# Reading a nanobody interface on the bacterial toxin RelE

Which residue would you look at first on RelE, the toxin half of a bacterial toxin-antitoxin pair? Start with a lysine on one of its helices. It has a long, greasy stem and a positive tip, so it can offer a binder two kinds of contact at once.

The target, RelE: MYELRYSNQFKRQYKKLRCSGRKRIVNELSAVVSLLAKGAVLPDKYHNHKLTGDLKNCWECHIAPDWLLFYKIYGDIVVLELVAMGSHGNLFK

The starting binder, a nanobody of 121 residues: QVQLVESGGGLVQAGGSLRLSCTASGYISSFDLMAWYRQAPGKERELVAAITSENTTVYADSVKGRFTISRDNTKNTVSLQMDSLKPEDTAVYYCNALRVSEDDMPLTDFWGQGTQVTVSS

A model of the two together, with the target as the first chain:
């Protein structure tokens, strides 16, 4: 069982996701977070990958095509980051 | 307030089948994850199977192809169909449910009391 910690950026992006009205994606995020907390191997549909290079012990998985979850493992603690991918030209064009 | 009640355990011959069921009671709309764990004497508790609110399933390697987890969200019930049972499946099986708070994302973890499954040769 991991202790989960959420970055300030995670919290801001999560609020945006909740306000988007995309209930299924919110449910998928909560499901992945639940699986990570239990130390479960993530199913292939989430495309879970360990990152290389400068990002030691960092993983990336896909909650949706436009929403990525990054996480780092520090012993019994997992730190989570949520990133919204650029989607349409309406975002800061 | 939330209580998980397991049923369906018992004694069965190797090669036989059992179906475990667990029902959650209390004031909760749904769980983000429902799961079955097991613990054999002298061993650590291990995850057997889990199912998410979106019906994504996860299984321990030792039970893949033999066990099937399912859930009924209208009754807050999770079931574990156990086929082709082996003596090494003998354990206490625990129902587990986990909720992630929508507001600030703390995890709340709920456990049943456990049900004994004994598989004889």
């Amino acid at each position: 069982m991991y202790e989960l910690r959420y970055s300030n950026q995670f919290k801001r992006q999560y609020k945006k996701l909740r306000c988007s009205g995309r209930k299924r994606i919110v449910n998928e995020l909560s499901a992945v977070v639940s699986l990570l907390a239990k130390g479960a191997v993530l199913p292939d549909k989430y495309h879970n990958h360990k990152l290389t290079g400068d990002l030691k012990n960092c993983w990336e998985c896909h909650i949706a095509p436009d929403w990525l979850l990054f996480y780092k493992i520090y012993g019994d603690i997992v730190v989570l980051e949520l990133v919204a991918m650029g989607s349409h030209g309406n975002l800061f064009k | 307030q939330v209580q998980l009640v397991e049923s369906g355990g018992g004694l069965v011959q190797a090669g036989g089948s059992l179906r475990l069921s667990c029902t959650a009671s209390g004031y909760i709309s749904s769980f983000d994850l429902m799961a079955w764990y097991r613990q054999a004497p002298g061993k650590e508790r291990e995850l057997v199977a889990a199912i998410t609110s979106e019906n994504t399933t996860v299984y321990a390697d030792s039970v893949k192809g033999r066990f099937t987890i399912s859930r009924d969200n209208t009754k807050n019930t999770v079931s574990l169909q156990m086929d082709s049972l082996k003596p090494e499946d003998t354990a206490v099986y625990y129902c587990n449910a986990l909720r992630v708070s929508e507001d600030d994302m703390p995890l709340t973890d709920f456990w049943g009391q456990g049900t004994q499954v004994t598989v004889s040769s």

Numbering simply runs along each chain as shown. The lysine is target K38, and in the starting model three residues of the binder's CDR3 meet it: L98 packs against it, N96 hydrogen-bonds to it, and D109 forms a salt bridge with it. Around K38 lie target helix residues S30, S34 and L35, with strand residues L4 and Y6 nearby. CDR1 and CDR2 cover the helices, while CDR3 reaches the strands.

Every verdict on binding below comes from a computed prediction, the structures are modelled too, and nothing has been measured. Each round tests substitutions on the reference, meaning the best design so far.

## 1. S53A

What happens when S53, in the binder's CDR2, becomes alanine and loses only its hydroxyl group?

Result: predicted binding is much weaker, and the reference stays. S53 makes only light contact with target N27, and A53 cannot be placed with confidence. The lost polar group may matter, but so slight a contact doesn't explain so large a drop.

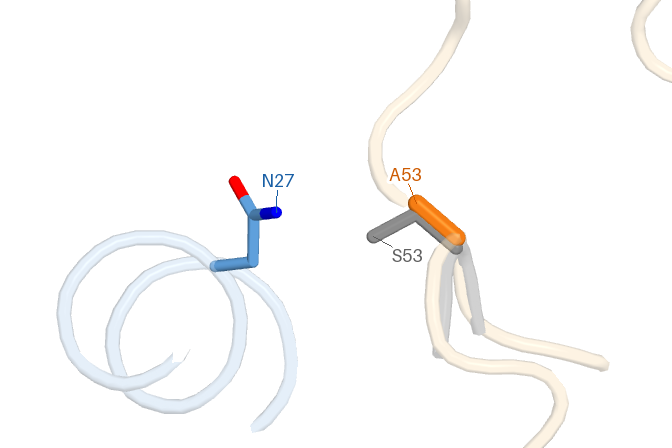
S53A in the binder, with the old side chain in gray, the new one in orange and target residue N27 in blue. In every panel, a dashed line is a polar contact in that particular model; the description keeps to bonds found in a majority of the models.

## 2. E54K and N96D

Now two substitutions together: E54K in CDR2 reverses a charge, and N96D in CDR3 adds one. Does the interface tolerate both?

Result: weaker predicted binding, so the reference is unchanged. E54 forms a salt bridge with target R24 and a hydrogen bond to N27, though it also sits close to like-charged E28. N96 hydrogen-bonds to K38. Neither new side chain has a reliable modelled position. K54 would probably repel R24, but the pair can't be separated here.

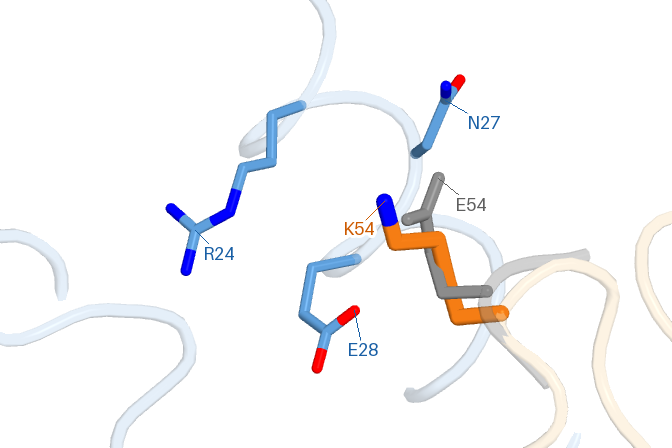
E54K in the binder, with target residues R24, N27 and E28.

## 3. S53P and T56Q

Two CDR2 positions change at once: S53P brings in a rigid ring, and T56Q a longer polar side chain. Can the loop absorb them?

Result: the prediction drops to much weaker binding, and the reference holds. S53 only brushes N27, but T56 packs on P43 and K45 and hydrogen-bonds to K45. Neither replacement is placed confidently. Proline's stiffness may disturb the loop, though T56Q could equally be responsible.

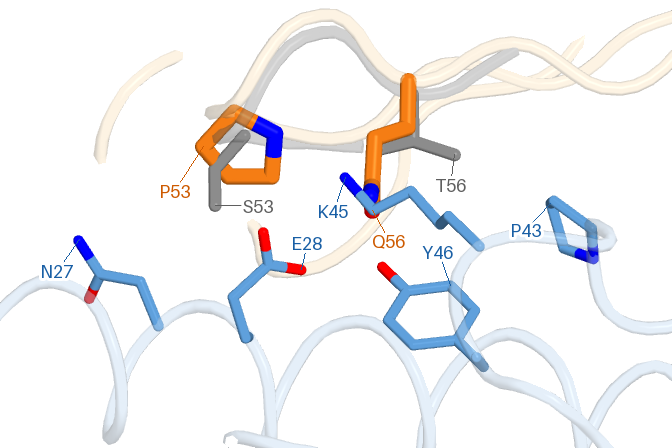
S53P and T56Q laid onto the earlier design's pose, with target residues N27, E28, P43, K45 and Y46.

## 4. L33I

Leucine and isoleucine have the same atoms, branched differently. Does L33I, in CDR1, make any difference?

Result: yes, predicted binding becomes much weaker, and the reference remains. L33 packs on target S34 and L35, while I33 has no trustworthy placement. Since greasiness hardly changes, side-chain shape is the likelier issue, but the contacts don't settle it.

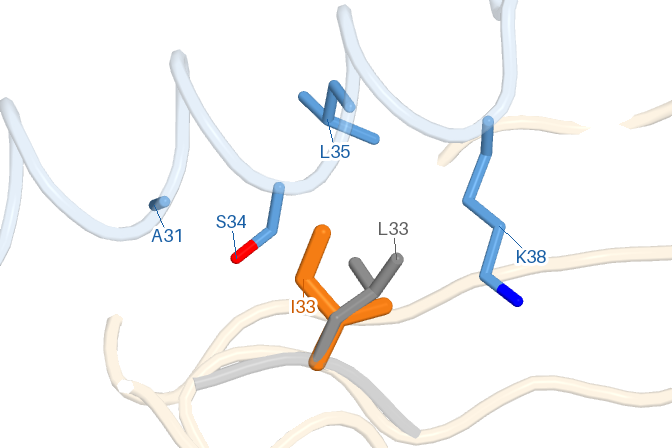
L33I laid onto the earlier design's pose, with target residues A31, S34, L35 and K38.

## 5. V100N and M105F

In CDR3, V100N swaps a greasy side chain for a polar one, while M105F brings in an aromatic ring. What does the pair do?

Result: predicted binding is weaker, and the reference is kept. V100 packs on S30, whereas N100 hydrogen-bonds to Y14 instead. F105 keeps M105's backbone hydrogen bond to Y6 and its packing on Y6, F10, Y14 and V33, then adds L29 and S30. The model shows more contact but a poorer prediction, and the contacts don't say why.

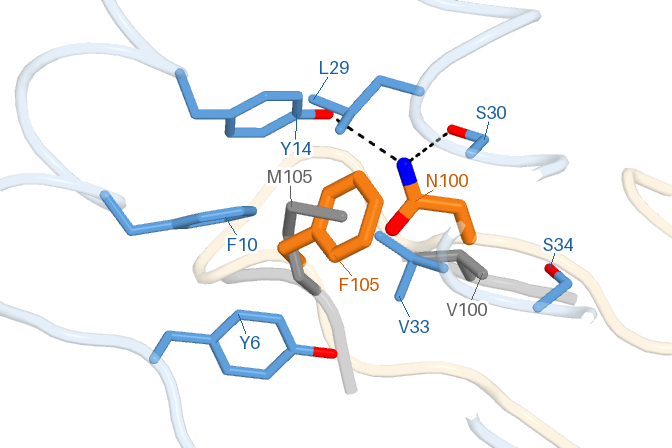
V100N and M105F in the binder, with target residues Y6, F10, Y14, L29, S30, V33 and S34.

## 6. D32N and S53H

D32N removes a negative charge from CDR1, and S53H puts a larger, ring-bearing side chain into CDR2. Better or worse together?

Result: predicted binding is stronger, and the design with N32 and H53 becomes the reference. Yet the direct contacts look thinner. D32 packs on S30, while N32 only grazes S30 and S34, and H53 finds no steady partner. Nearby, E54 loses its hydrogen bond to N27 and moves out of close contact with E28. Less repulsion between those two acids may help, but neither substitution can claim the gain alone.

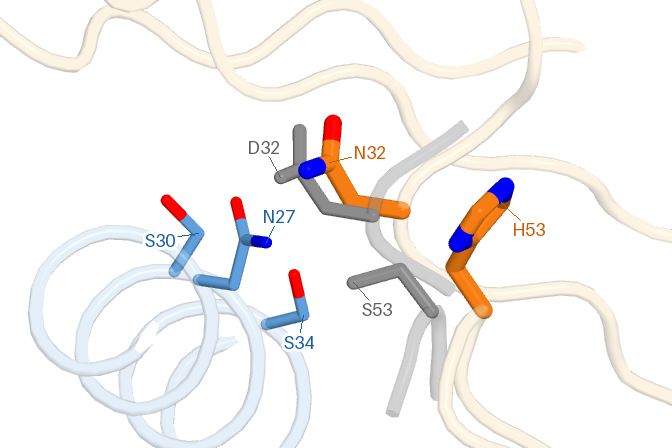
D32N and S53H in the binder, with target residues N27, S30 and S34.

## 7. L98V

How much does it matter if L98, in CDR3, is trimmed to the smaller valine?

Result: predicted binding is essentially unchanged, so the reference stays as it is. L98 packs on S34 and K38, and V98 touches both only lightly. Meanwhile V100 gains packing on S30, which may offset the loss.

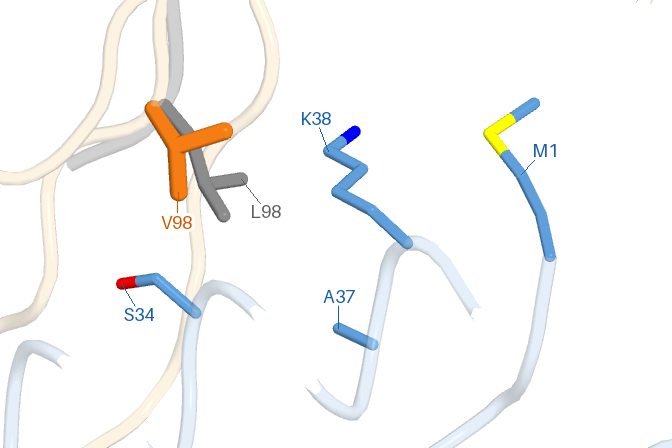
L98V in the binder, with target residues M1, S34, A37 and K38.

## 8. L107R

Further along CDR3, L107R replaces a greasy side chain with a long, positively charged one. Will this site take a charge?

Result: the model predicts much weaker binding, and the reference doesn't move. L107 packs on target L4, itself a leucine, while R107 has no dependable position. A charge placed against a greasy neighbor is a likely reason.

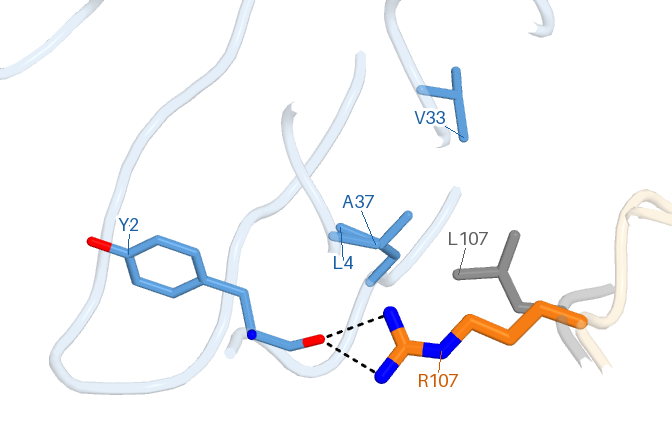
L107R in the binder, with target residues Y2, L4, V33 and A37.

## 9. V100I and D109P

V100I adds a little greasy bulk in CDR3, and D109P removes a negative charge at the loop's far end. Which way does the balance tip?

Result: toward much weaker predicted binding, leaving the reference in place. I100 does gain contact, packing on S30, V33 and S34 where V100 makes only light contact with the two serines. D109, however, packs on M1 and forms a salt bridge with K38, while P109 merely grazes M1. The lost salt bridge is a plausible cause, though the pair leaves that unproven.

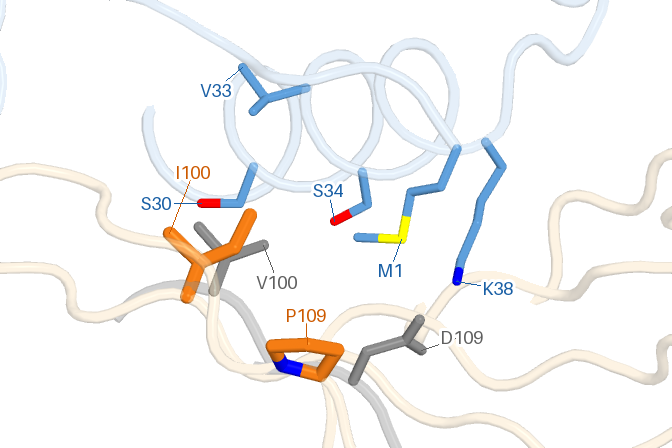
V100I and D109P in the binder, with target residues M1, S30, V33, S34 and K38.

## 10. L33I and V100L

L33I returns, now on the current reference and joined by V100L in CDR3. Does the new setting change the answer?

Result: no, predicted binding is again much weaker, and the reference stands. L33 packs on S34, L35 and K38, and V100 lightly touches S30 and S34. Neither replacement is confidently placed. The shape of the side chain at 33 may again matter, but V100L's share is unknown.

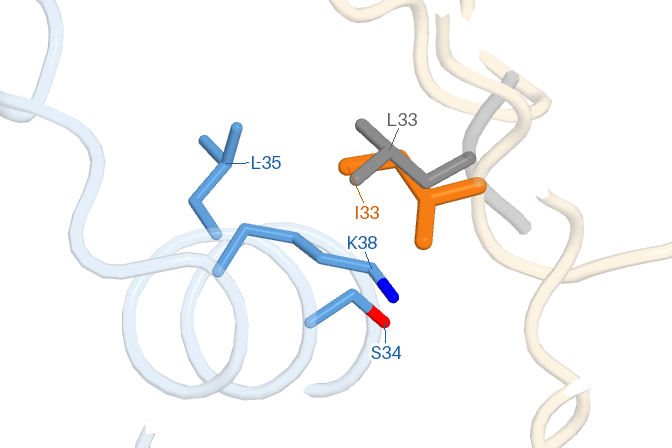
L33I in the binder, with target residues S34, L35 and K38.

## 11. E54V

What if E54, in CDR2, gives up its charge altogether and becomes valine?

Result: stronger predicted binding, and the design now carrying V54 is the new reference. E54 had only light contact with N27 and A31, whereas V54 packs on N27. Its neighbors gain too: N32 hydrogen-bonds to S30, and the H53 side chain hydrogen-bonds to the backbone of N27 and packs on it. Removing a negative charge from the neighborhood of E28 may be part of the reason.

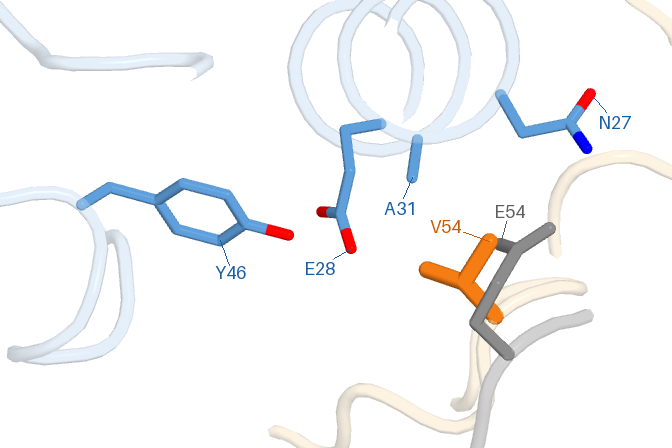
E54V in the binder, with target residues N27, E28, A31 and Y46.

## 12. L98W

Valine at 98 is smaller than leucine. What about the much larger tryptophan, L98W?

Result: predicted binding is much weaker, and the reference is retained. L98 packs on S34 and K38, but W98 has no confident placement. The ring system is probably too bulky for this spot.

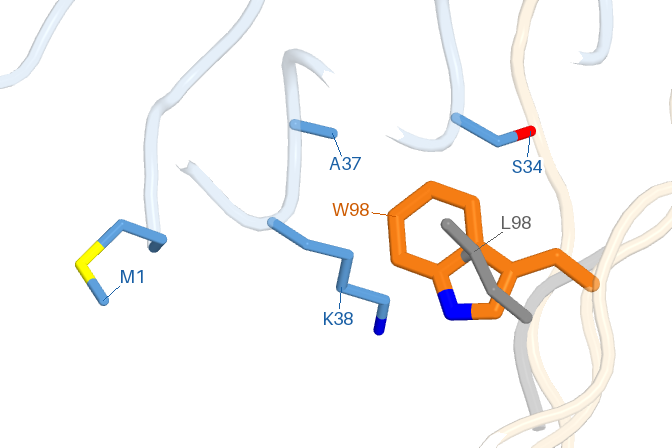
L98W in the binder, with target residues M1, S34, A37 and K38.

## 13. L98I and L107W

Both CDR3 leucines change here: L98I alters shape, and L107W adds a large aromatic group. Can they be exchanged together?

Result: the pair is predicted to bind more weakly, so the reference persists. I98 still packs on S34 and K38. W107 gives up L107's packing on M1 and L4 and packs on A37 instead, while L33 loses K38 and D109 loses M1. Tryptophan's size may force that shift, though L98I can't be ruled out.

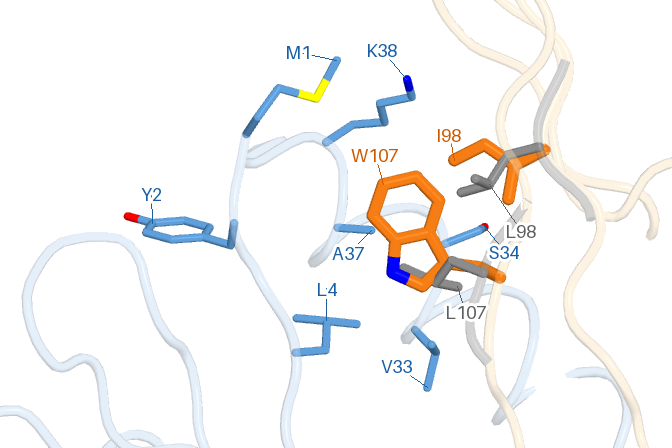
L98I and L107W in the binder, with target residues M1, Y2, L4, V33, S34, A37 and K38.

## 14. V54P and D104Q

V54P stiffens CDR2, and D104Q removes a negative charge from CDR3. Does the reference survive either change?

Result: not in combination, since predicted binding is much weaker, and the reference stays put. P54 loses V54's packing on N27, while Q104 grazes Y6 just as D104 does. The hydrogen bonds from N32 to S30 and from H53 to S30 and the backbone of N27 also vanish. Proline may be disturbing the loop, but the trial doesn't isolate it.

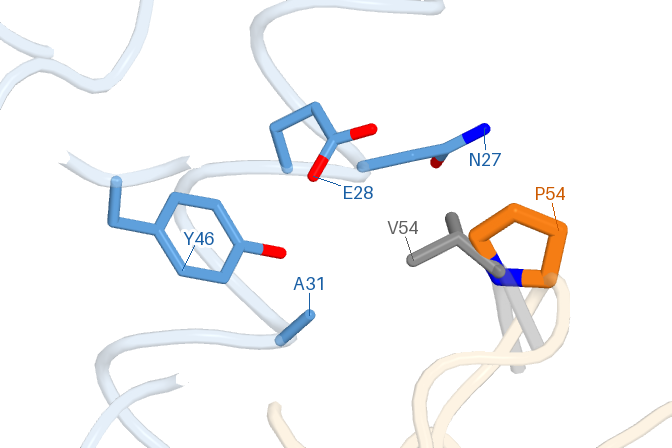
V54P in the binder, with target residues N27, E28, A31 and Y46.

## 15. L98R

Could a long, positively charged side chain do leucine's job at 98? L98R tests it.

Result: predicted binding comes out much weaker, and the reference is untouched. L98 packs on S34 and K38, while R98 can't be placed reliably. Bringing a positive charge beside the positive K38 is a likely problem.

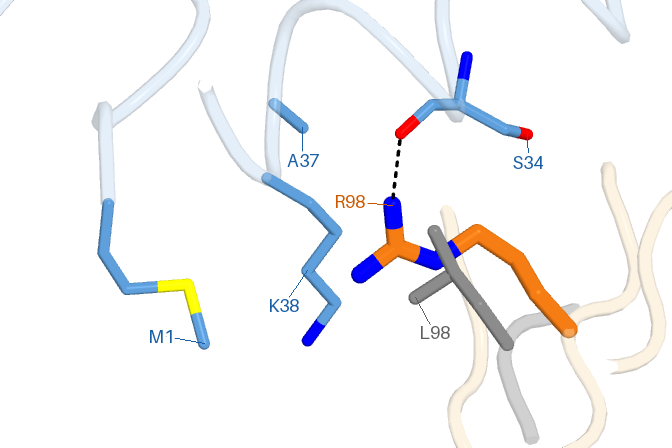
L98R in the binder, with target residues M1, S34, A37 and K38.

## 16. S101A and M105G

Two CDR3 side chains shrink: S101A drops a hydroxyl, and M105G removes the side chain entirely. What is left to bind with?

Result: enough for stronger predicted binding, and A101 and G105 join the reference. M105's broad packing, from Y6 to V33, disappears, as do E102's backbone hydrogen bond to Y14 and D103's salt bridge with R18. In exchange, the backbone of A101 hydrogen-bonds to Y6, and G105 pairs backbone to backbone with L4. L98 gains M1, and V100 gains V33 and S34. Smaller side chains may let the loop settle closer, but the credit is shared.

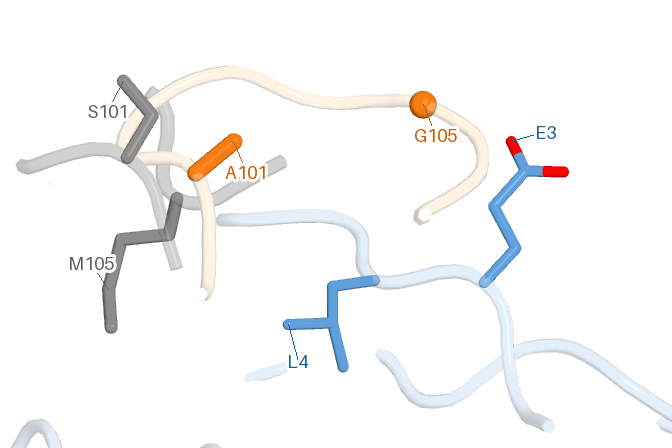
S101A and M105G, with the old binder laid onto the new pose and target residues E3 and L4.

## 17. L33V

Isoleucine has been tried at 33. Does the smaller valine, L33V, fare differently?

Result: predicted binding is weaker, and the reference continues. L33 packs on S34, L35 and K38, while V33 keeps S34 and K38 but loses L35. T56 gains packing on K45, and L98 loses S34. Valine is probably too short to fill leucine's place.

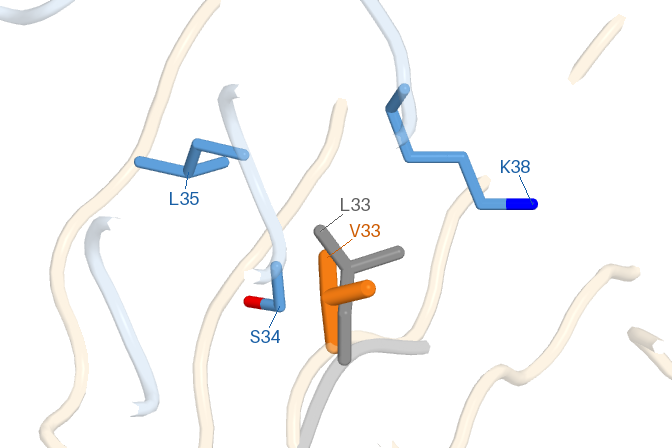
L33V in the binder, with target residues S34, L35 and K38.

## 18. L98R and D104Y

L98R comes back on the updated reference, paired with D104Y, which trades an acid for an aromatic ring. Is the outcome any different this time?

Result: much weaker predicted binding, and the reference is kept. L98 packs on M1, S34 and K38. D104 packs on R5, hydrogen-bonds through its side chain to the backbone of Y6, and forms a salt bridge with K11. Neither replacement has a confident position. Losing the acid beside K11 may hurt, as may the arginine near K38.

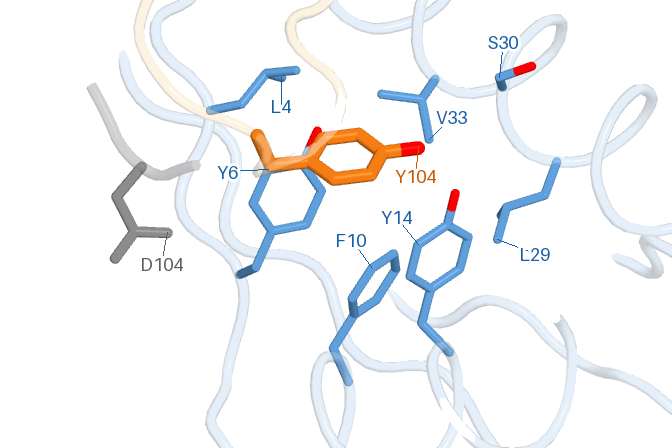
D104Y laid onto the earlier design's pose, with target residues L4, Y6, F10, Y14, L29, S30 and V33.

## The best design

The overall best is the reference from round 16, with D32N, S53H, E54V, S101A and M105G. Its predicted binding is far stronger than the starting design's, and its modelled interface is confident.

The final binder: QVQLVESGGGLVQAGGSLRLSCTASGYISSFNLMAWYRQAPGKERELVAAITHVNTTVYADSVKGRFTISRDNTKNTVSLQMDSLKPEDTAVYYCNALRVAEDDGPLTDFWGQGTQVTVSS

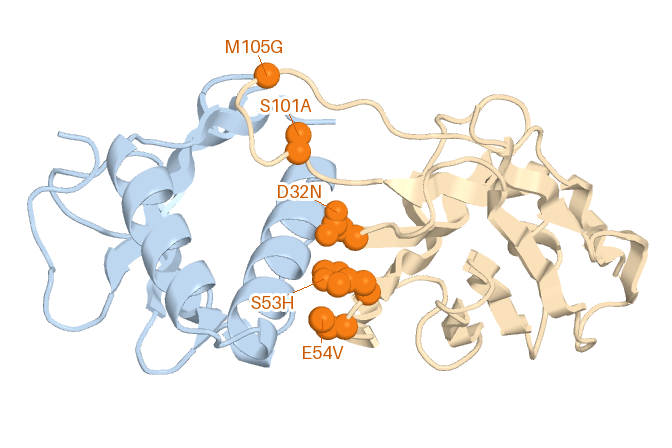
The whole final complex, with the target in pale blue, the binder in pale orange and the side chains that differ from the start as orange spheres.

## What this target wants from a binder

Where should a designer spend effort? The predictions favor leucine at binder position 33, against S34, L35 and K38, since both isoleucine and valine lose ground there. At 98 they favor a greasy side chain of modest size: valine matches leucine, while tryptophan and arginine fail. At 107 leucine suits M1 and L4, and arginine is clearly disfavored. Tryptophan there is doubtful, having been tried only in a pair.

Near N27 and E28, the predictions favor an uncharged, greasy V54. H53 makes good contacts in the final model, but its gain arrived together with N32. Proline at 53 or 54 is best avoided, with some doubt, because each was tested beside another substitution.

Acids seem useful where the target is positive: D104 by K11 and D109 by K38. Their replacements failed only in pairs, so this remains an inference. The same caution covers keeping V100, and choosing A101 and G105, whose small size accompanies backbone hydrogen bonds to Y6 and L4.

What is the broader lesson? Match greasy to greasy and opposite charge to charge, and don't assume that more contact means stronger predicted binding.